The target is a Rieske (2Fe-2S) protein from Alphaproteobacteria.

Target sequence: MKELFVAAENEIADGGRKVVATGGVEIGVFRSDGNYYAWRNECPHQGGPVCQGVMTRKVEERLDGERKSSGIHYAADGHRNIVCPWHGYEFDMKTGRHVGHAATRLRGYQVKVRDGAVYVVLPA

Starting nanobody, numbered sequentially along the chain: EVQLVESGGGLVQTGDSLRLSCAASGSSFSKNIFAWFRQAPGKQRELVARVDEKGSTYYADFAKVRFTISRDTAKQTVYLQMSSLRPEDTAVYYCAVKANRRSYWGQGTQVTVSS

Structure prediction before any mutation:
């Protein structure tokens, strides 16, 4: 196991990201609500630079007590999606899963935070 | 393999308009998807706008009103028309293309907007 230094914690704002390169791959590290998520910068559809795409707030449909829609609103926890630039494939930033087809996923990496610095864990 | 060359950047004032051009070579232009990205100092490269092979467009929120992406197949050129420019639009602007399941990038052109 190998650790790649990404940034100091204060270099990645909440709702922000940083893309780092190693060994011919790029990895995007995203911060949301104090947590970090790392995804390969390669859309599973056709290899697009998904980590360079827009981040949107996750949209939820609120149901009333009769299970009818009461409208659409943003998720309360700041939950976001990542939108691939090429064909607009949208992935849950926390799980890496495509919002419309959960079997389609980004390749993920473990993130470690140590002594105020953020690292991505890479296979040897 | 596709080569992309951006041009049209420069120093302008707040409120000005500017048109960026991206000349493409080395692949079938009409079948490719093109985009503009930008990278401001100290920030990560971000999508500005994308135009697909059918001419359908997509814009980042900050660009929806002020920027227009277009393509001209006869000239093999993609444009980014920028209007009402602001200091926060200062960045290196990159043209990018998806061709044959690969992404190619230009060298970038600097846009600087003074207040």
């Amino acid at each position: 196991m190998k650790e790649l230094f990404v940034a100091a914690e204060n270099e990645i704002a909440d709702g922000g990201r940083k893309v780092v390169a190693t060994g011919g791959v790029e990895i995007g590290v995203f911060r949301s609500d104090g947590n970090y998520y790392a995804w390969r910068n390669e859309c599973p559809h056709q290899g697009g630079p998904v980590c360079q795409g827009v981040m949107t707030r996750k949209v939820e449909e609120r149901l009333d007590g009769e299970r009818k829609s009461s409208g659409i609103h943003y998720a309360a926890d700041g939950h976001r999606n990542i939108v691939c630039p090429w064909h607009g494939y949208e992935f849950d930033m926390k799980t890496g899963r495509h919002v419309g087809h959960a079997a389609t996923r980004l390749r993920g990496y473990q993130v470690k935070v140590r002594d105020g610095a953020v690292y991505v864990v890479l296979p040897a | 393999e596709v080569q992309l060359v951006e041009s049209g950047g420069g120093l302008v004032q707040t409120g000005d308009s500017l048109r960026l051009s991206c000349a493409a070579s080395g692949s079938s232009f009409s079948k490719n998807i093109f985009a503009w990205f930008r990278q401001a100092p100290g920030k990560q490269r971000e999508l500005v706008a994308r135009v697909d092979e059918k001419g359908s467009t997509y814009y980042a929120d900050f660009a929806k009103v002020r920027f227009t992406i277009s393509r001209d197949t006869a000239k093999q050129t993609v444009y980014l028309q920028m209007s009402s420019l602001r200091p926060e639009d200062t960045a290196v602007y990159y043209c990018a293309v998806k061709a044959n399941r690969r992404s190619y990038w230009g060298q970038g052109t600097q846009v600087t907007v003074s207040s």

All structures and binding effects here are model predictions, so experiments might show something different.

## Trial 1: positions 50 and 103

What does Arg50→Thr + Ser103→Asp do to the binder? Arg50, in CDR2, hydrogen-bonds to the backbone of target Pro85 and Trp86 and lies against Trp86. Ser103, in CDR3, also touches and hydrogen-bonds to that tryptophan.

The variant scores far below the starting design, with no reliable binding pose, and is dropped. Threonine is probably too short to reach the target backbone, though the aspartate could share the blame.

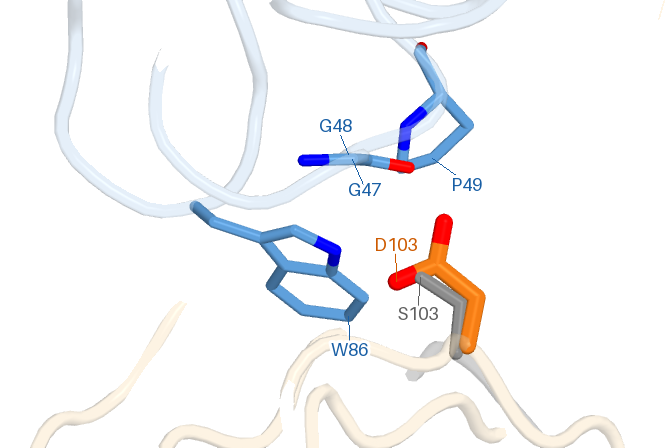
Ser103→Asp overlaid on the earlier pose, with the old side chain gray, the new one orange and target Gly47, Gly48, Pro49 and Trp86 blue. Here and below, any dashes link polar atoms that lie close in one sampled model; only those that persist from model to model count as bonds in the text.

## Trial 2: positions 58 and 96

How does Tyr58→Pro + Ala96→Arg fare? The binder's Tyr58, in CDR2, rests on target Val54, and Ala96, in CDR3, sits against target Trp86.

The result is a large predicted loss with no dependable pose, so the starting design stays. Proline may distort the backbone, or arginine may crowd the tryptophan.

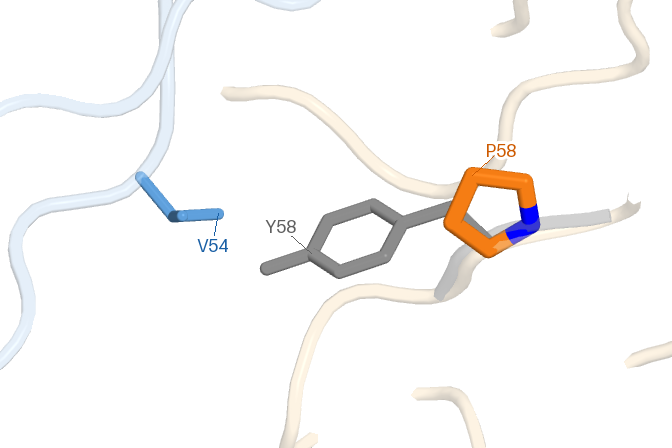
Tyr58→Pro overlaid on the earlier pose, beside target Val54.

## Trial 3: positions 58 and 103

What about Tyr58→Leu + Ser103→Thr, replacing the binder's ring on target Val54 and its hydrogen-bond partner for target Trp86?

This variant is predicted to bind better and becomes the best design so far. Thr103 keeps the hydrogen bond, and Leu58 grazes target Val83, Cys84 and Pro85. Binder Leu47 gains contact with target Gly53, while binder Ala96 and Trp105 lose touch with target Trp86 and Pro49, respectively. Leucine may suit its nonpolar surroundings, and threonine adds a methyl while keeping the hydroxyl, but either could be responsible.

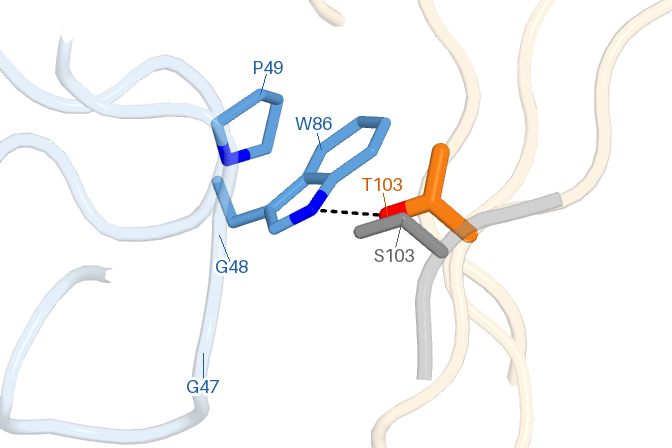
Ser103→Thr near target Gly47, Gly48, Pro49 and Trp86.

## Trial 4: positions 58 and 98

What follows from Leu58→Lys + Lys98→Arg? The binder's Leu58 lightly touches target Val83 through Pro85. Its Lys98, in CDR3, hydrogen-bonds to target Gln46 and lies against Gln46, Trp86 and His87.

The pair is expected to reduce affinity and is set aside. Lys58 skims target Val83 and Gly88, and Arg98 keeps Gln46 and Trp86 but loses His87. Binder Glu53 gains a hydrogen bond to His87, but binder Leu47 and Thr103 lose theirs to target Gln52 and Trp86. The swaps may shift the binder out of its fit.

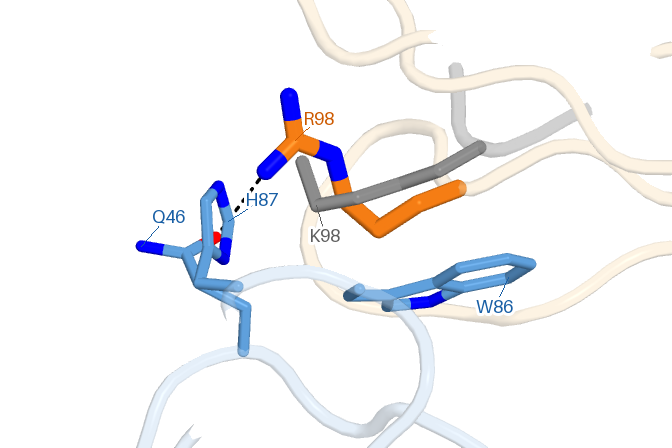
Lys98→Arg with target Gln46, Trp86 and His87.

## Trial 5: position 50

How does the binder respond to Arg50→Phe alone? The arginine both lies against target Trp86 and hydrogen-bonds to the backbone there and at Pro85.

It scores far below the best design so far, cannot be placed with confidence, and is discarded. Phenylalanine could stack on a tryptophan but cannot donate side-chain hydrogen bonds, which suggests that those bonds matter here.

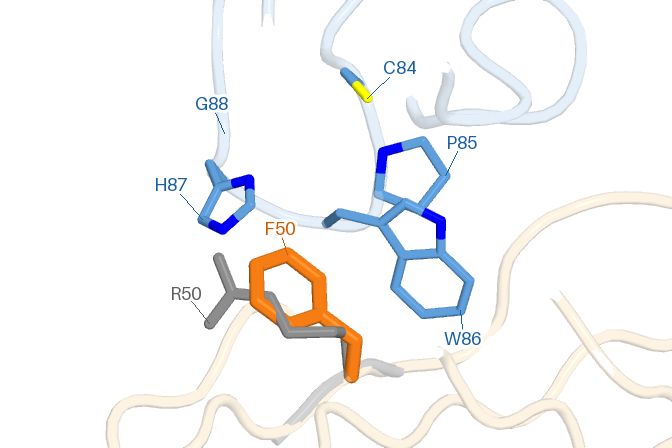
Arg50→Phe overlaid on the earlier pose, beside target Cys84 through Gly88.

## Trial 6: positions 98 and 101

What happens with Lys98→Val + Arg101→His in the binder's CDR3? Lys98 contacts target Gln46, Trp86 and His87, while Arg101 lies against Gln46 and hydrogen-bonds to the backbone of target His45.

The variant is predicted to bind far worse, with an uncertain pose, and neither swap is kept. Both new side chains are shorter and give up a dependable positive charge, so they may not reach or satisfy the polar groups around Gln46.

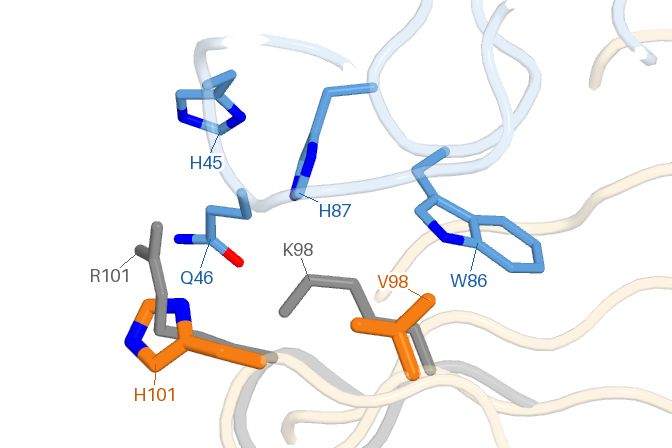
Lys98→Val + Arg101→His near target His45, Gln46, Trp86 and His87.

## Trial 7: positions 50 and 101

Where does Arg50→Tyr + Arg101→Val lead? Both binder arginines hydrogen-bond to the target backbone, Arg50 at Pro85 and Trp86, and Arg101 at His45.

It leads to a large predicted loss and no trustworthy pose, leaving the best design so far unchanged. Tyrosine's hydroxyl is probably a poor substitute for arginine's fan of hydrogen-bond donors, and valine's side chain has none, though their effects cannot be separated.

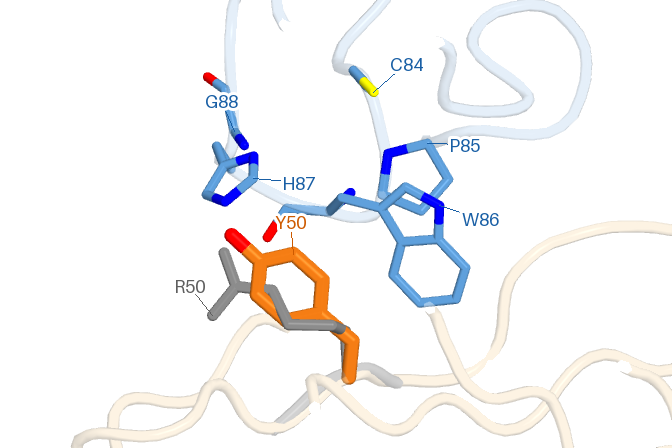
Arg50→Tyr overlaid on the earlier pose, beside target Cys84 through Gly88.

## Trial 8: positions 53 and 100

What is the effect of Glu53→Ser + Asn100→Gly? Neither of the binder's original residues, in CDR2 and CDR3 respectively, touches the target consistently.

The variant scores about level with the best design so far and is not adopted. Ser53 makes no lasting contact, and Gly100 only brushes target Gln46. Both positions probably lie at the edge of the interface.

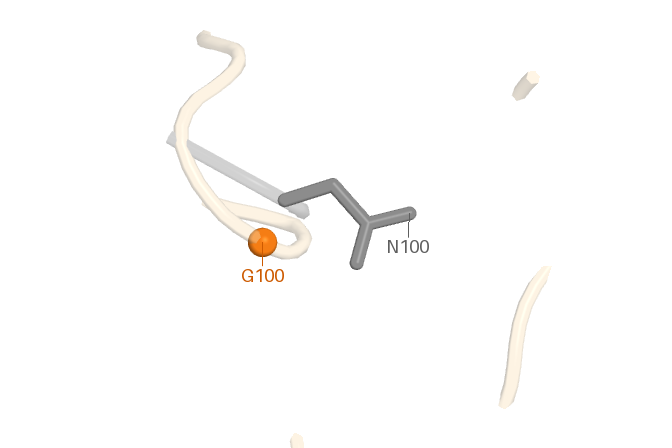
Asn100→Gly, with no target residue close enough to be drawn.

## Trial 9: positions 98 and 100

How does Lys98→Arg + Asn100→Gly compare? The binder's Lys98 lies against target Gln46, Trp86 and His87, whereas Asn100 has no regular partner.

This combination is predicted to bind worse and is left behind. Arg98 retains the hydrogen bond to Gln46 and the contacts with Trp86 and His87, but no longer nestles against Gln46, which Gly100 grazes. Both variants with Arg98 have lost ground, hinting that the slimmer lysine fits better, although arginine is not tested alone.

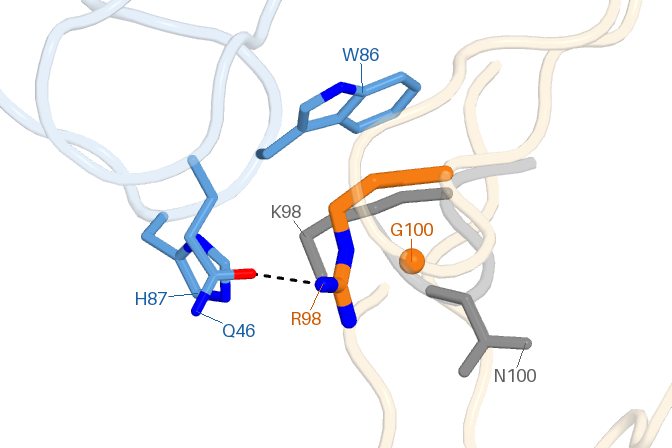
Lys98→Arg + Asn100→Gly near target Gln46, Trp86 and His87.

## Trial 10: position 50

What does Arg50→Pro do at the binder position that hydrogen-bonds to the backbone of target Pro85 and Trp86?

The swap is expected to reduce affinity sharply, yields no convincing pose, and is dropped. Proline may strain the binder's strand, but the simplest inference covers every replacement tried here: none reproduces arginine's reach and hydrogen bonding.

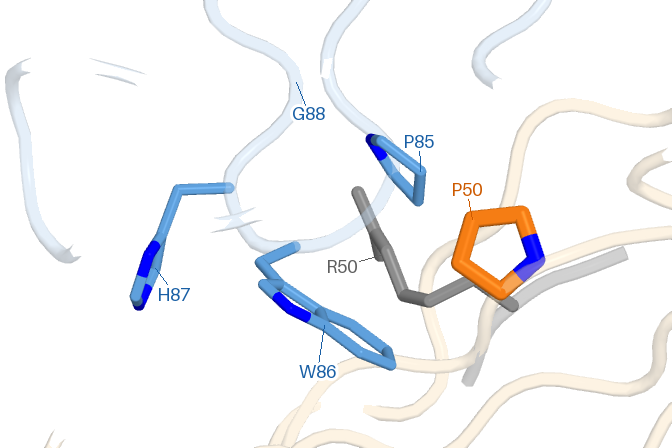
Arg50→Pro near target Pro85, Trp86, His87 and Gly88.

## Trial 11: position 58

What comes of Leu58→Ala, given the binder leucine's light contact with target Val83, Cys84 and Pro85?

Alanine scores below the best design so far, so leucine stays. Ala58 has no steady contact, and binder Leu47 loses target Gly53. Binder Ala96 and Trp105 regain target Trp86 and Pro49, apparently without compensating. Even light contact from a larger nonpolar side chain seems useful here.

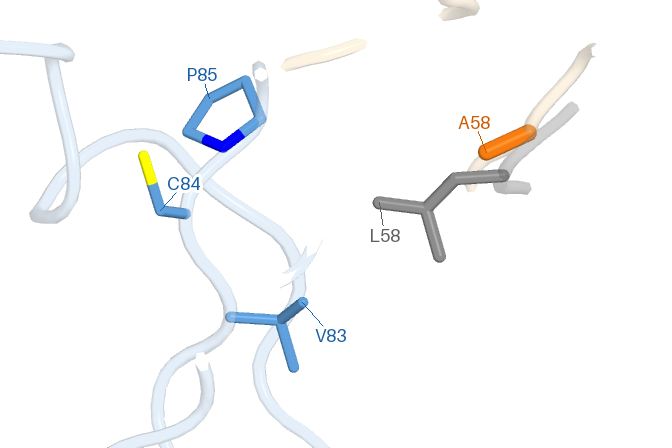
Leu58→Ala beside target Val83, Cys84 and Pro85.

## Trial 12: positions 33 and 100

What does Ile33→Leu + Asn100→Gly bring? The binder's Ile33, in CDR1, rests against target Trp86 and His87, while Asn100 makes no sustained contact.

It brings a predicted gain, and this becomes the best design so far. Leu33 touches the same rings, Gly100 brushes target Gln46, and binder Ala96 and Trp105 again meet target Trp86 and Pro49. Leucine's different branching may fit the rings better, or glycine may relax CDR3. Gly100 gave no gain in its earlier pairings, but neither swap is isolated.

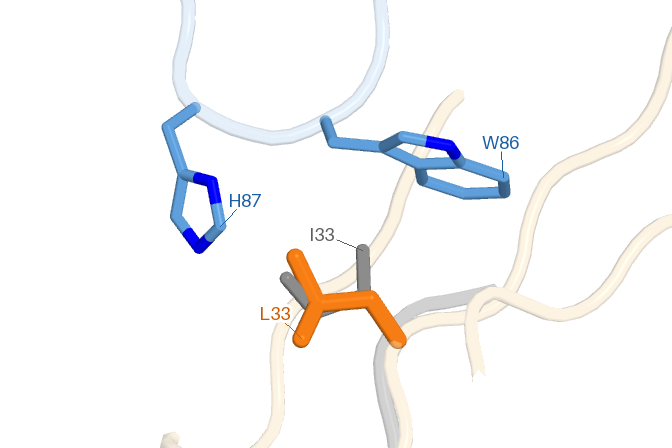
Ile33→Leu against target Trp86 and His87.

## Trial 13: positions 33 and 97

How does Leu33→Thr + Val97→Leu turn out? The binder's Leu33 covers target Trp86 and His87, and Val97, in CDR3, only grazes Trp86.

The variant is predicted to bind far worse and is not kept. Thr33 holds Trp86 but loses His87, while Leu97 still only grazes Trp86. The contacts of binder Ala96 and Trp105 vanish, although binder Arg101 gains a salt bridge to target Glu42. Smaller, more polar threonine may cover the rings poorly, and Leu97 may also contribute.

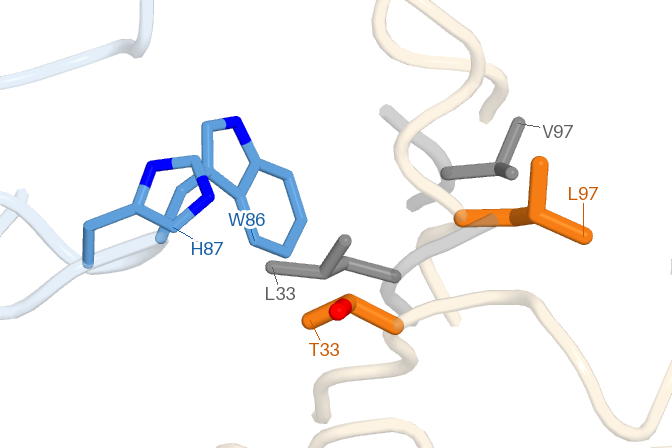
Leu33→Thr + Val97→Leu near target Trp86 and His87.

## Trial 14: position 99

What does Ala99→Gln change, at a position in the binder's CDR3 with no steady target contact?

The swap is expected to enhance affinity, and the variant is now the best design so far. Gln99 has no steady contact either, but binder Arg101 forms a salt bridge with target Glu42, while binder Trp105 leaves target Pro49. Glutamine may act indirectly through the shape of the loop. The same bridge appeared in trial 13, so it alone guarantees nothing.

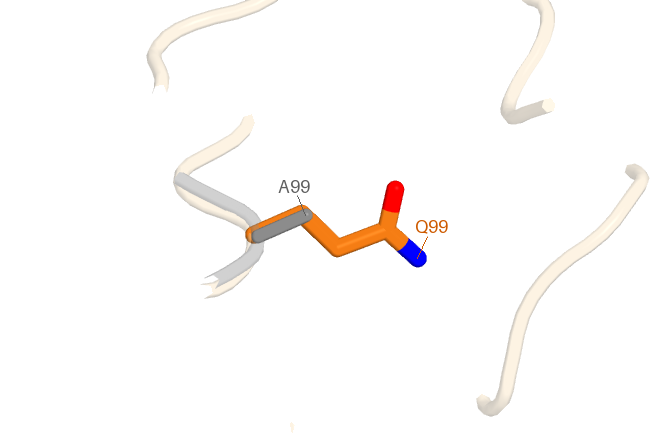
Ala99→Gln, with no target residue near enough to be drawn.

## Trial 15: positions 98 and 101

What happens under Lys98→Val + Arg101→Ser? The binder's Lys98 hydrogen-bonds to target Gln46, and Arg101 now engages target Glu42, His45 and Gln46.

A large predicted loss follows, with no reliable pose, and both swaps are discarded. As in trial 6, short side chains probably cannot replace the long, positive pair, though the damage cannot be assigned to either position.

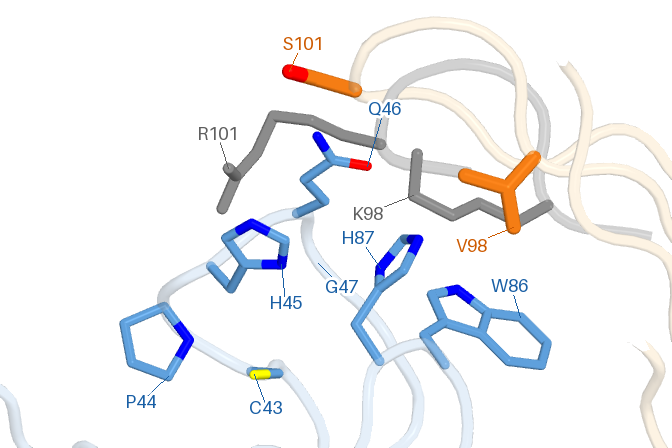
Lys98→Val + Arg101→Ser near target Cys43 through Gly47, Trp86 and His87.

## Trial 16: positions 33 and 101

How does the binder fare with Leu33→Trp + Arg101→Leu? Leu33 sits against target Trp86 and His87, and Arg101 bonds to target Glu42 and the His45 backbone.

It scores far below the best design so far, its placement is uncertain, and it is dropped. Tryptophan may be too bulky beside the target's rings, and leucine's side chain can form neither a salt bridge nor a hydrogen bond. Either could explain the result.

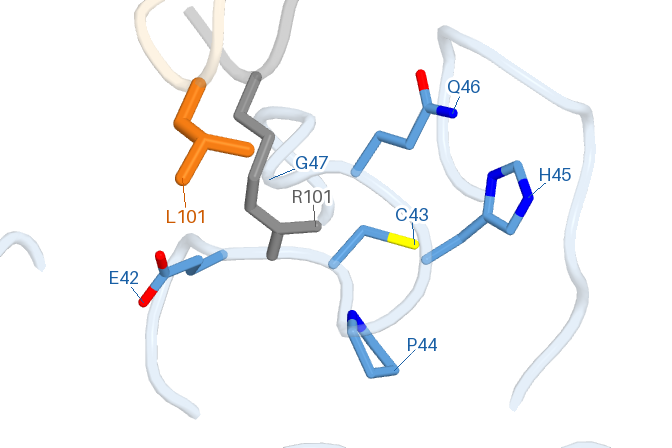
Arg101→Leu beside target Glu42 through Gly47.

## Trial 17: position 97

What does Val97→Ile do, where the binder's valine makes only glancing contact with target Trp86?

Predicted binding is essentially unchanged, and valine is retained. Ile97 touches Trp86 just as lightly. Both side chains are nonpolar and branch next to the backbone, so they probably play the same role.

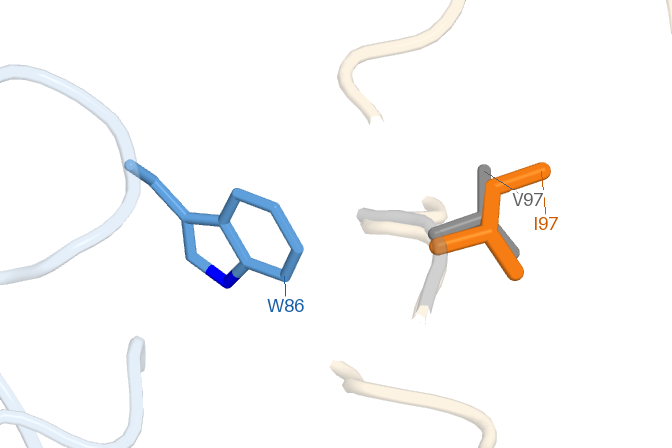
Val97→Ile near target Trp86.

## Trial 18: position 97

And what of Val97→Thr, which puts a hydroxyl on the binder side chain that skims target Trp86?

This variant is predicted to bind worse, so valine stays. Thr97 still skims Trp86, but binder Ala96 loses contact with that ring and Thr103 loses its hydrogen bond to it. New contacts, from binder Phe37 to Trp86 and from Arg101 to the backbone of target Cys43, apparently do not compensate. A nonpolar residue here may help position its neighbors.

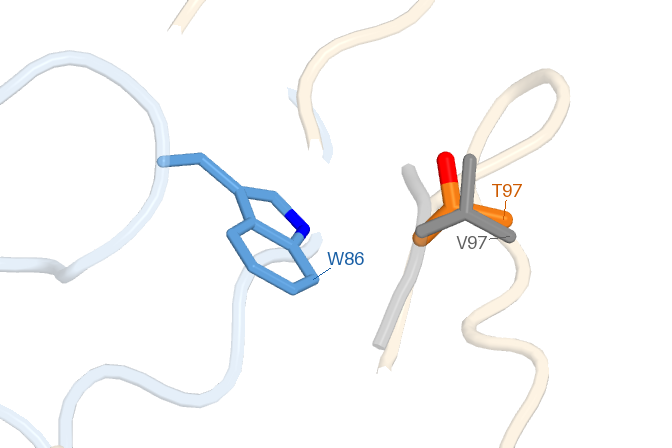
Val97→Thr near target Trp86.

## What this target wants

The best design overall comes from trial 14 and carries Ile33→Leu + Tyr58→Leu + Ala99→Gln + Asn100→Gly + Ser103→Thr. It scores far above the start, with moderate confidence in the predicted interface.

Final sequence: EVQLVESGGGLVQTGDSLRLSCAASGSSFSKNLFAWFRQAPGKQRELVARVDEKGSTLYADFAKVRFTISRDTAKQTVYLQMSSLRPEDTAVYYCAVKQGRRTYWGQGTQVTVSS

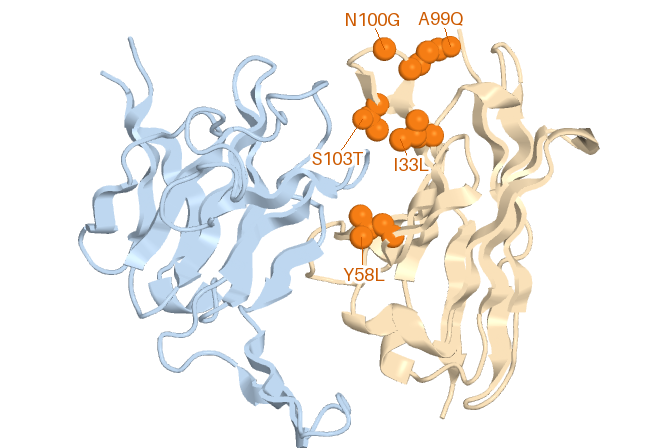
The final complex, with the target pale blue, the binder pale orange and the side chains that differ from the start as orange spheres.

The predictions favor a binder that surrounds target Trp86, using Leu33, Ala35, Arg50, Ala96, Lys98 and Thr103. Arg50 has the clearest support, probably because it reaches the backbone of target Pro85 and Trp86. Long, positive side chains also appear preferred at binder positions 98 and 101, with lysine meeting target Gln46 and arginine reaching target Glu42 and His45, though these were only changed in paired swaps.

The favored design has medium nonpolar residues at binder positions 33 and 58, valine at 97 (where isoleucine does as well), a small hydroxyl-bearing residue at 103, and glutamine at 99, which seems to help indirectly. The binder's framework residues Phe37, Gln44 and Leu47, never varied, extend the interface to target Lys18, Val19, Gln52 and Gly53.

The predictions argue against replacing Arg50, shrinking position 58 to alanine or putting polar threonine at 97. Less directly, they disfavor shortening or neutralizing positions 98 and 101, arginine at 96 or 98, and much bulkier or more polar side chains at 33.